# Editing a minibinder against a Streptomyces ferredoxin

## The starting design

The target is a ferredoxin from Streptomyces, or possibly one domain of it, and the binder is a helical miniprotein of 78 residues.

Target sequence: MKVEVDESRCLAVGNCALIAPEVFDQGDDDGTVVVLDAAPPEHTHETVRAAALRCPASVITLHDDTTPPHGA

Starting design: SRYRKAKSPKEFLDILVEIAMAYGRAVEAVRRDGTAEEEALELHDDIVDFRRDNGETKRAKFVSKRFRKNFPKLAARR

The predicted pose of the binder on its target:
Amino acid sequence: MKVEVDESRCLAVGNCALIAPEVFDQGDDDGTVVVLDAAPPEHTHETVRAAALRCPASVITLHDDTTPPHGA
Amino acid sequence: SRYRKAKSPKEFLDILVEIAMAYGRAVEAVRRDGTAEEEALELHDDIVDFRRDNGETKRAKFVSKRFRKNFPKLAARR
């Protein structure tokens, strides 16, 4: 799983850091999302998906393809 | 009100998510066509008050800081 965020659209509510604190945090200055682990371990994946679904600005993108694109 | 104090960590998260998702929809409407400004203000206040009443004053300030940056004229009406 690969995790990407669009920090510029973040509303700083902090849902992602509450739901998946091993993967997301809030920045010290303005509370916008910070990704702590862009390739999180498998035991966190369900929680990370929950955080993405509950993001008020939909700023979290998840890629479940862990196989490198060969010939892509 | 239920937005003032949660009785458990799960209840806190459920309520926060509920308010936050409505806030995100209202903010999107404001950005898209300028509608829902009163609703966005009310939901901003609900999140700020809910986090403050549950002992998370620093995180409530983040919401307000981001709101003032994104909607300075609307925030000034407060």

Every structure and binding outcome here is a computer prediction, not a measurement.

The binder's first helix lies across a largely hydrophobic target surface formed by Leu11, Val13, Leu18, Ile19 and the stretch from Arg54 to Pro56. Its second helix reaches target Val13, and its third meets an acidic target loop, Asp28 to Asp30. Each mutant is made from the running best, initially this design, and compared with it.

## R66K

R66K leaves predicted binding on par with the running best. In the third helix, binder Arg66 hydrogen-bonds to the backbone of target Ser8 and Cys10 and forms a salt bridge with Asp30. Lysine gives up those backbone bonds but keeps the bridge and bonds to target Thr32. Binder Lys69 also gains salt bridges to the acidic loop, which may compensate. Arg66 stays.

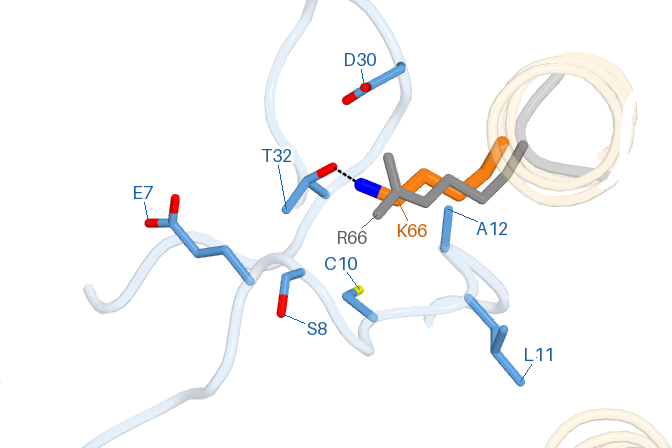
R66K beside target Ser8, Cys10, Asp30 and Thr32, with the old side chain gray, the new one orange and target residues blue. Each close-up shows one of several predicted models, with close polar atoms joined by dashes; the discussion ignores those that don't recur across predictions.

## F62Y

The F62Y mutant is expected to bind about as tightly as the running best. Binder Phe62, in the third helix, rests against target Asp28, Asp30 and Gly31. Tyrosine keeps that footing and also reaches target Gln26. The shared ring probably does the work, and the edit is not kept.

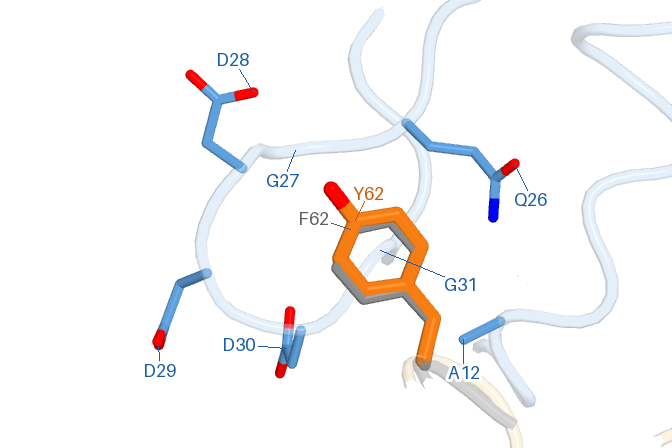
F62Y with target Gln26, Asp28, Asp30 and Gly31.

## Y23S

According to the prediction, Y23S makes the binder worse at holding the target. Binder Tyr23, in the first helix, covers target Leu11 and Val13. Serine makes no lasting contact, and binder Val27 loses Leu11 too. A small polar side chain presumably leaves these hydrophobic residues poorly covered, so Tyr23 stays.

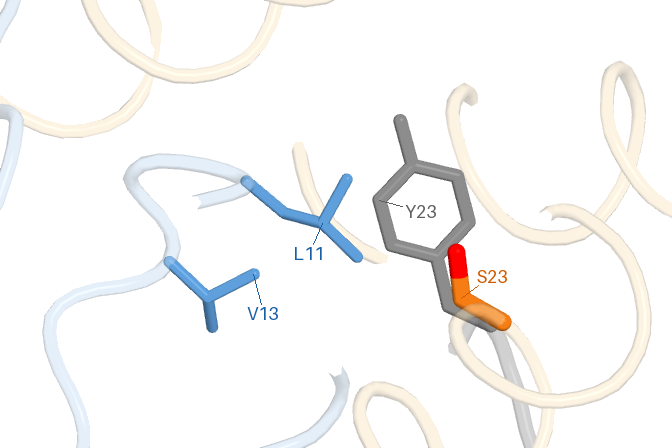
Y23S with target Leu11 and Val13.

## V17Y and Y23W

V17Y with Y23W gives a binder predicted to be looser than the running best. Both larger first-helix residues keep their partners: target Arg54 for Tyr17, and target Leu11 and Val13 for Trp23. Elsewhere, the third helix gains polar contacts, but the binder loses packing against target Ile19, Cys55 and Val13. Added bulk may shift the helices, though neither edit can be blamed separately. Both are dropped.

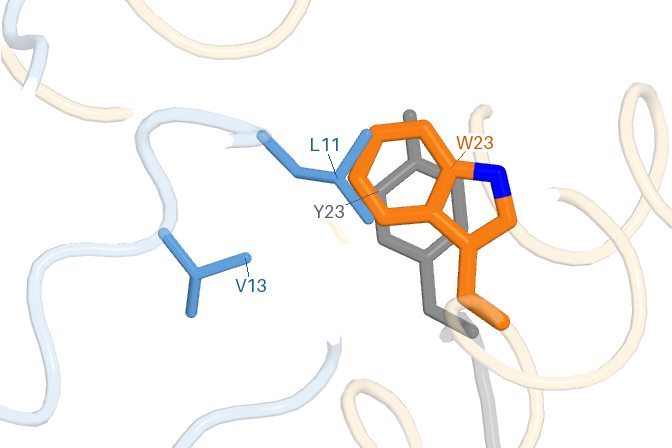
Y23W with target Leu11 and Val13.

## V63L

In the model, the V63L mutant may well bind as tightly as the running best. Binder Val63, in the third helix, only grazes target Leu11, Ala12 and Val13, whereas the longer leucine settles against Val13. Neighboring binder residues also gain contacts with target Asp29. More contact brings no evident benefit here, and Val63 stays.

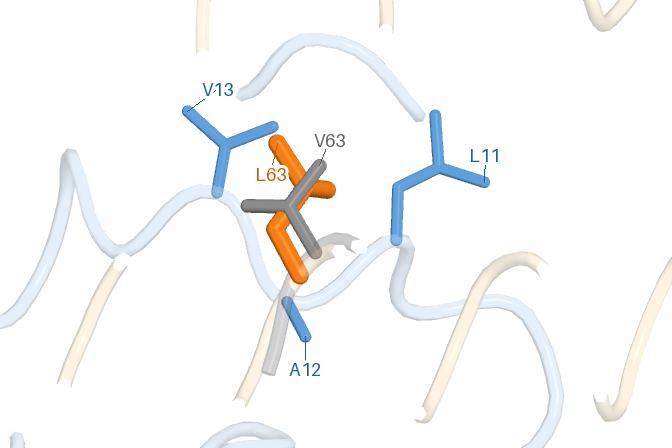
V63L with target Leu11, Ala12 and Val13.

## I15T and A20S

Together, I15T and A20S are predicted to make the binder better at holding the target. Both lie in the first helix, where position 15 has no lasting target contact before or after. Binder Ser20 retains alanine's packing on target Val13 and Pro56 and adds a hydrogen bond to Asn15, although binder Ile47 slips off Val13.

Serine can supply a hydroxyl while taking up little extra room. That is a plausible explanation, but the paired edits cannot be credited separately. Both enter the running best.

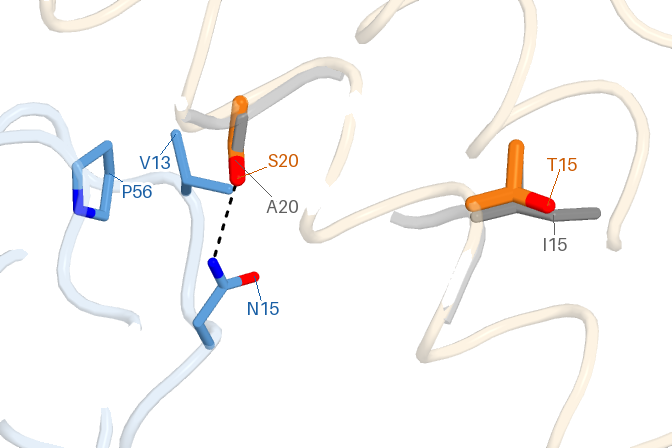
A20S and I15T, with target Val13, Asn15 and Pro56.

## E28F

E28F yields a binder predicted to be tighter than the running best. Neither glutamate nor phenylalanine at this first-helix position touches the target steadily, so the contacts do not explain the gain. Removing a negative charge might help against an acidic target, but that is conjecture. Phe28 is carried forward.

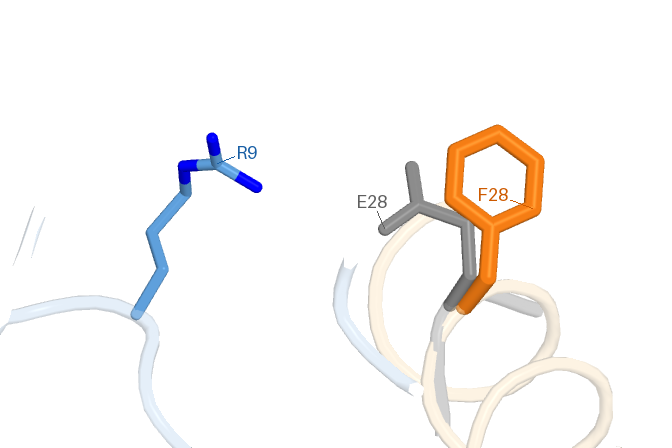
E28F with target Arg9.

## F62V

The F62V mutant is expected to bind far less tightly than the running best. Binder Phe62 now spans target Gln26 and Asp28 through Gly31. Valine reaches only Asp30 and Gly31, and binder Lys65 stops packing on Asp30. Since tyrosine was tolerated, this loop seems to need a broad ring lying along it. Phe62 stays.

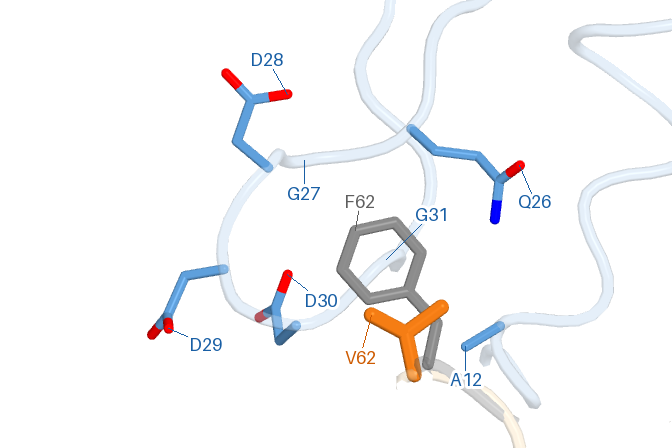
F62V with target Gln26 and the stretch from Asp28 to Gly31.

## R51Y

By the prediction, R51Y improves the binder's hold on the target. In the second helix, binder Arg51 hydrogen-bonds to the backbone of target Val13, and tyrosine preserves that bond. Binder Arg59 gains packing on target Leu18, while binder Leu13, Leu16 and Lys65 lose some of theirs. Tyrosine's stiffer, uncharged side chain may suit these hydrophobic surroundings, though the contacts do not settle the matter. Tyr51 joins the running best.

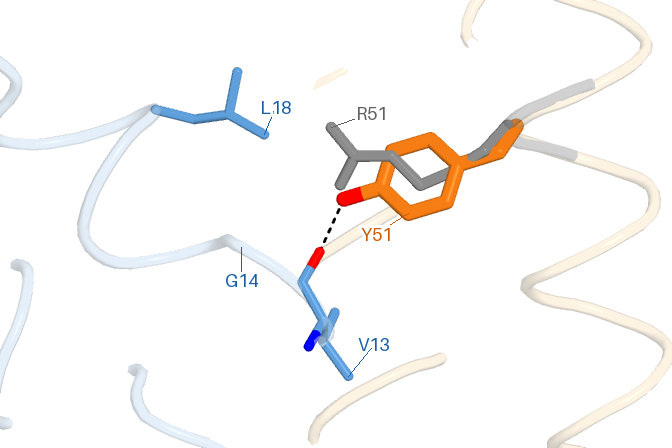
R51Y with target Val13, Gly14 and Leu18.

## V17A and S20D

V17A with S20D leaves predicted binding far looser than in the running best. Alanine at binder position 17 merely brushes target Arg54, on which valine rested. Binder Asp20 still bonds to target Asn15 but loses Pro56, and binder Met21 comes away from Cys55 and Pro56.

Burying a carboxylate is costly, and shrinking valine removes packing. Either could contribute, and neither edit is kept.

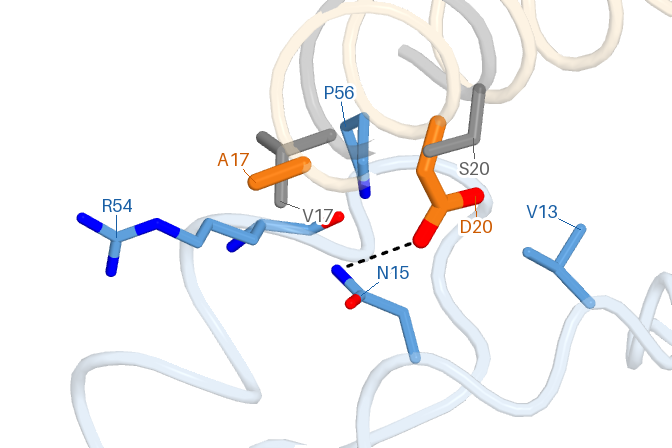
S20D and V17A with target Val13, Asn15, Arg54 and Pro56.

## F62W

The F62W mutant is computed to bind about as tightly as the running best. Tryptophan covers much the same target loop as binder Phe62, trading Asp29 for Gln26, while binder Arg66 gains a salt bridge with target Asp30. All three aromatics fare similarly and valine does not, which points to ring surface as the requirement. Phe62 remains.

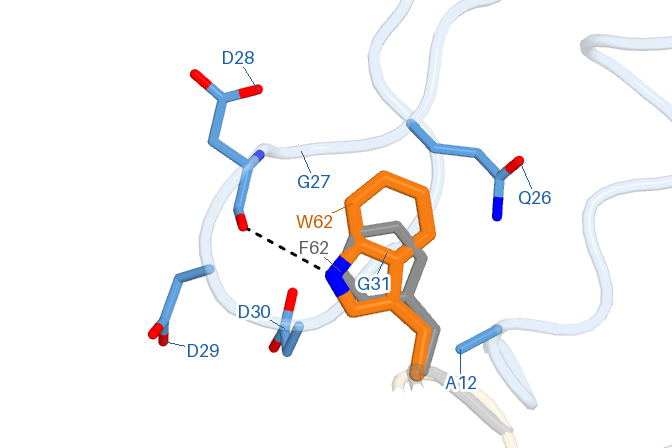
F62W with target Gln26, Asp28, Asp29, Asp30 and Gly31.

## R31I

According to the prediction, R31I makes the binder no better or worse at holding the target. Binder Arg31, in the first helix, has only glancing contact with target Arg9 and Leu11, and isoleucine has no steady contact. Separating like charges might sound helpful, but any repulsion at this edge seems weak. The edit is dropped.

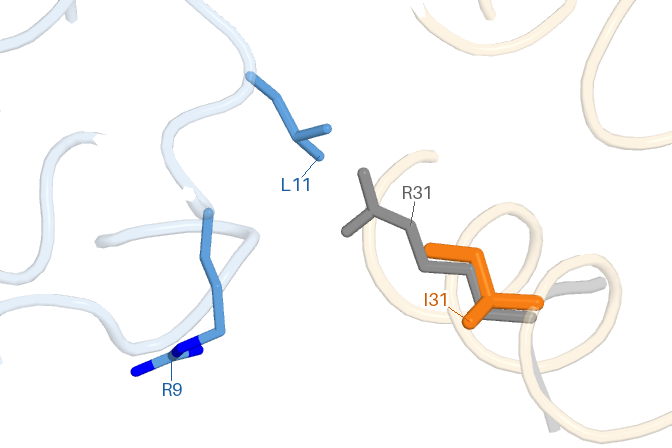
R31I with target Arg9 and Leu11.

## M21G and V27I

M21G with V27I produces a binder predicted to be looser than the running best. Binder Met21 lies across target Arg54, Cys55 and Pro56, and glycine loses all of that packing. Binder Ile27 meets target Leu11 just as valine did, while binder Ser20 loses Val13. Glycine, which also tends to destabilize helices, is the likelier cause, but it is not tested alone. Neither edit is retained.

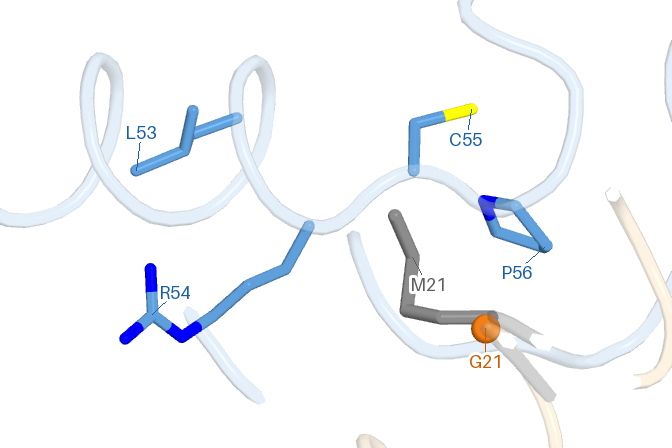
M21G with target Leu53, Arg54, Cys55 and Pro56.

## F12A

The F12A mutant is expected to bind far less tightly than the running best. Binder Phe12, in the first helix, by now only skims target Leu18, and alanine makes no steady contact. So small a change does not explain so large a loss. The ring may support the binder's own fold or position its helices. Phe12 stays.

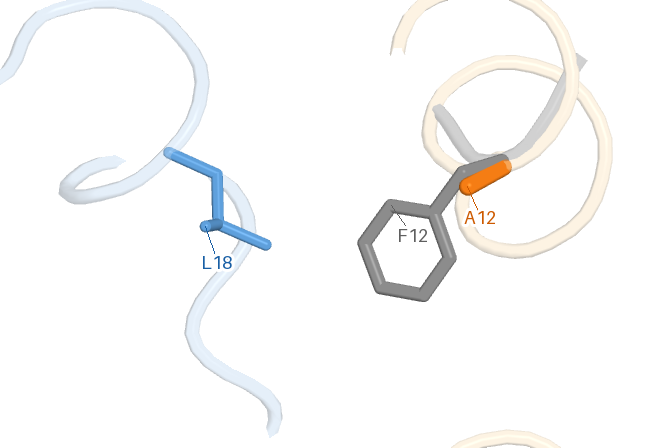
F12A with target Leu18.

## V27L

In the prediction, V27L neither strengthens nor weakens the binder's hold. Valine and leucine at this first-helix position both rest against target Leu11. Either aliphatic side chain seems sufficient for that hydrophobic partner, and Val27 stays.

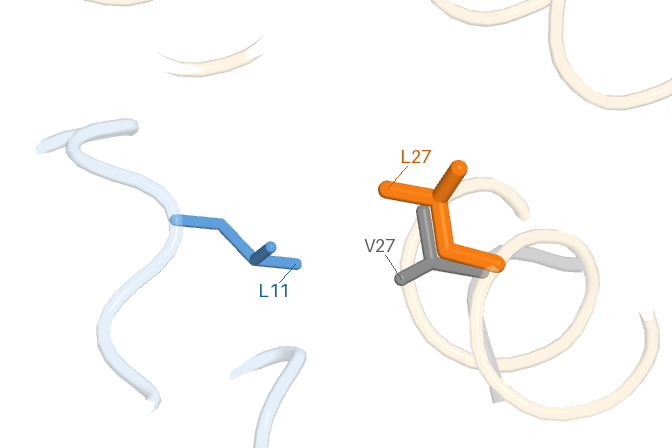
V27L with target Leu11.

## R59K

R59K leaves predicted binding level with the running best. Binder Arg59, in the third helix, hydrogen-bonds to target Gln26 and leans on Leu18. Lysine keeps the bond but loses the packing, while binder Arg66 gains a salt bridge with target Asp30. A long hydrogen-bond donor appears to be enough, and Arg59 remains.

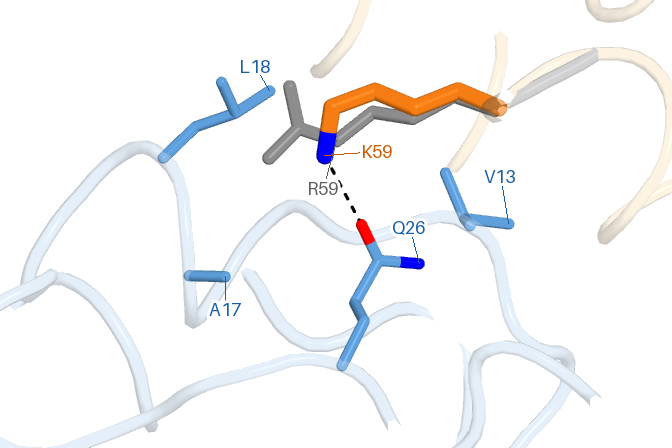
R59K with target Leu18 and Gln26.

## Y23F

The Y23F mutant is modelled as binding about as tightly as the running best. Binder Phe23 covers target Leu11 and Val13 just as tyrosine does. Set beside the predicted loss with serine, this suggests that the ring matters and the hydroxyl is dispensable. The running best keeps Tyr23.

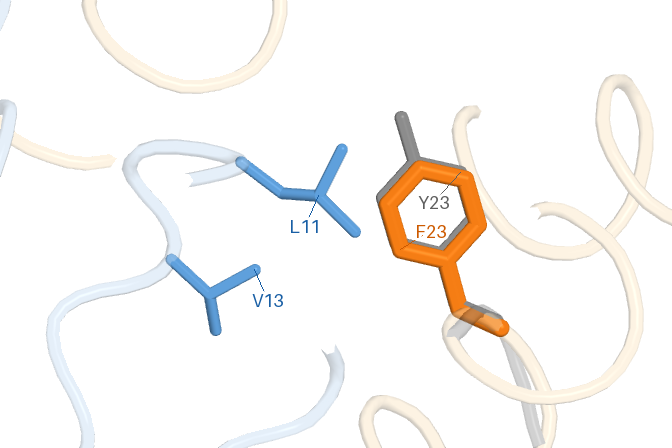
Y23F with target Leu11 and Val13.

## Y51W

According to the prediction, Y51W makes the binder much worse at holding the target. Tryptophan still hydrogen-bonds to the backbone of target Val13. Binder Arg59 loses target Leu18, while binder Phe12 and Leu13 gain it. Arginine, tyrosine and tryptophan all make the backbone bond, so it cannot explain their differences. Perhaps the wider double ring fits poorly here. Tyr51 stays.

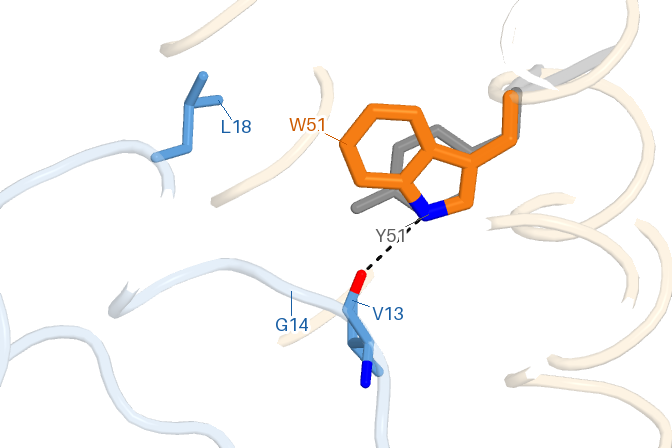
Y51W with target Val13, Gly14 and Leu18.

## The final design

The best design overall carries I15T, A20S, E28F and R51Y. It is predicted to bind far better than the starting design, and its interface is modelled with confidence.

Final design: SRYRKAKSPKEFLDTLVEISMAYGRAVFAVRRDGTAEEEALELHDDIVDFYRDNGETKRAKFVSKRFRKNFPKLAARR

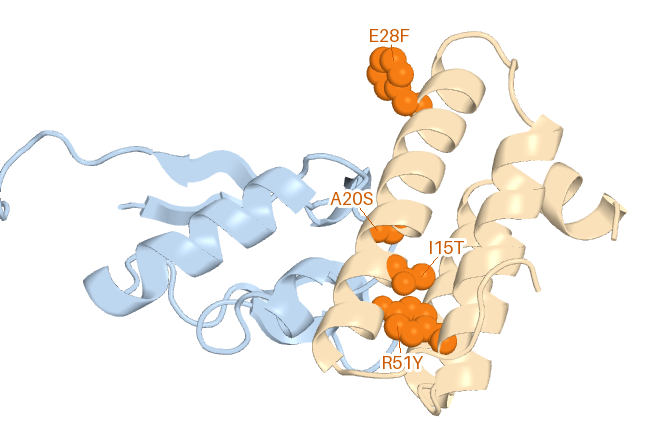
The final complex, with the target pale blue, the binder pale orange and side chains that differ from the start as orange spheres.

## What this target wants from a binder

The predictions favor covering target Leu11 and Val13 with tyrosine or phenylalanine at binder position 23, flanked by valine or leucine at 27. They favor tyrosine at 51, bonded to the backbone of target Val13, and an aromatic ring at 62 along the acidic loop. Arginine or lysine serves at binder positions 59 and 66, and binder Lys65 pairs with target Asp29.

Near target Asn15 and Arg54 to Pro56, the favored arrangement is binder Val17, a small Ser20 and a long hydrophobic Met21, although these were only edited in pairs. Binder Phe12 and Phe28 are also favored despite little or no target contact, and Thr15 is retained with its own effect unknown.

The predictions argue against shrinking the rings at binder positions 12, 23 and 62, or enlarging 51 to tryptophan. With less certainty, they discourage aspartate at 20, glycine at 21, alanine at 17, and added bulk at 17 and 23 together.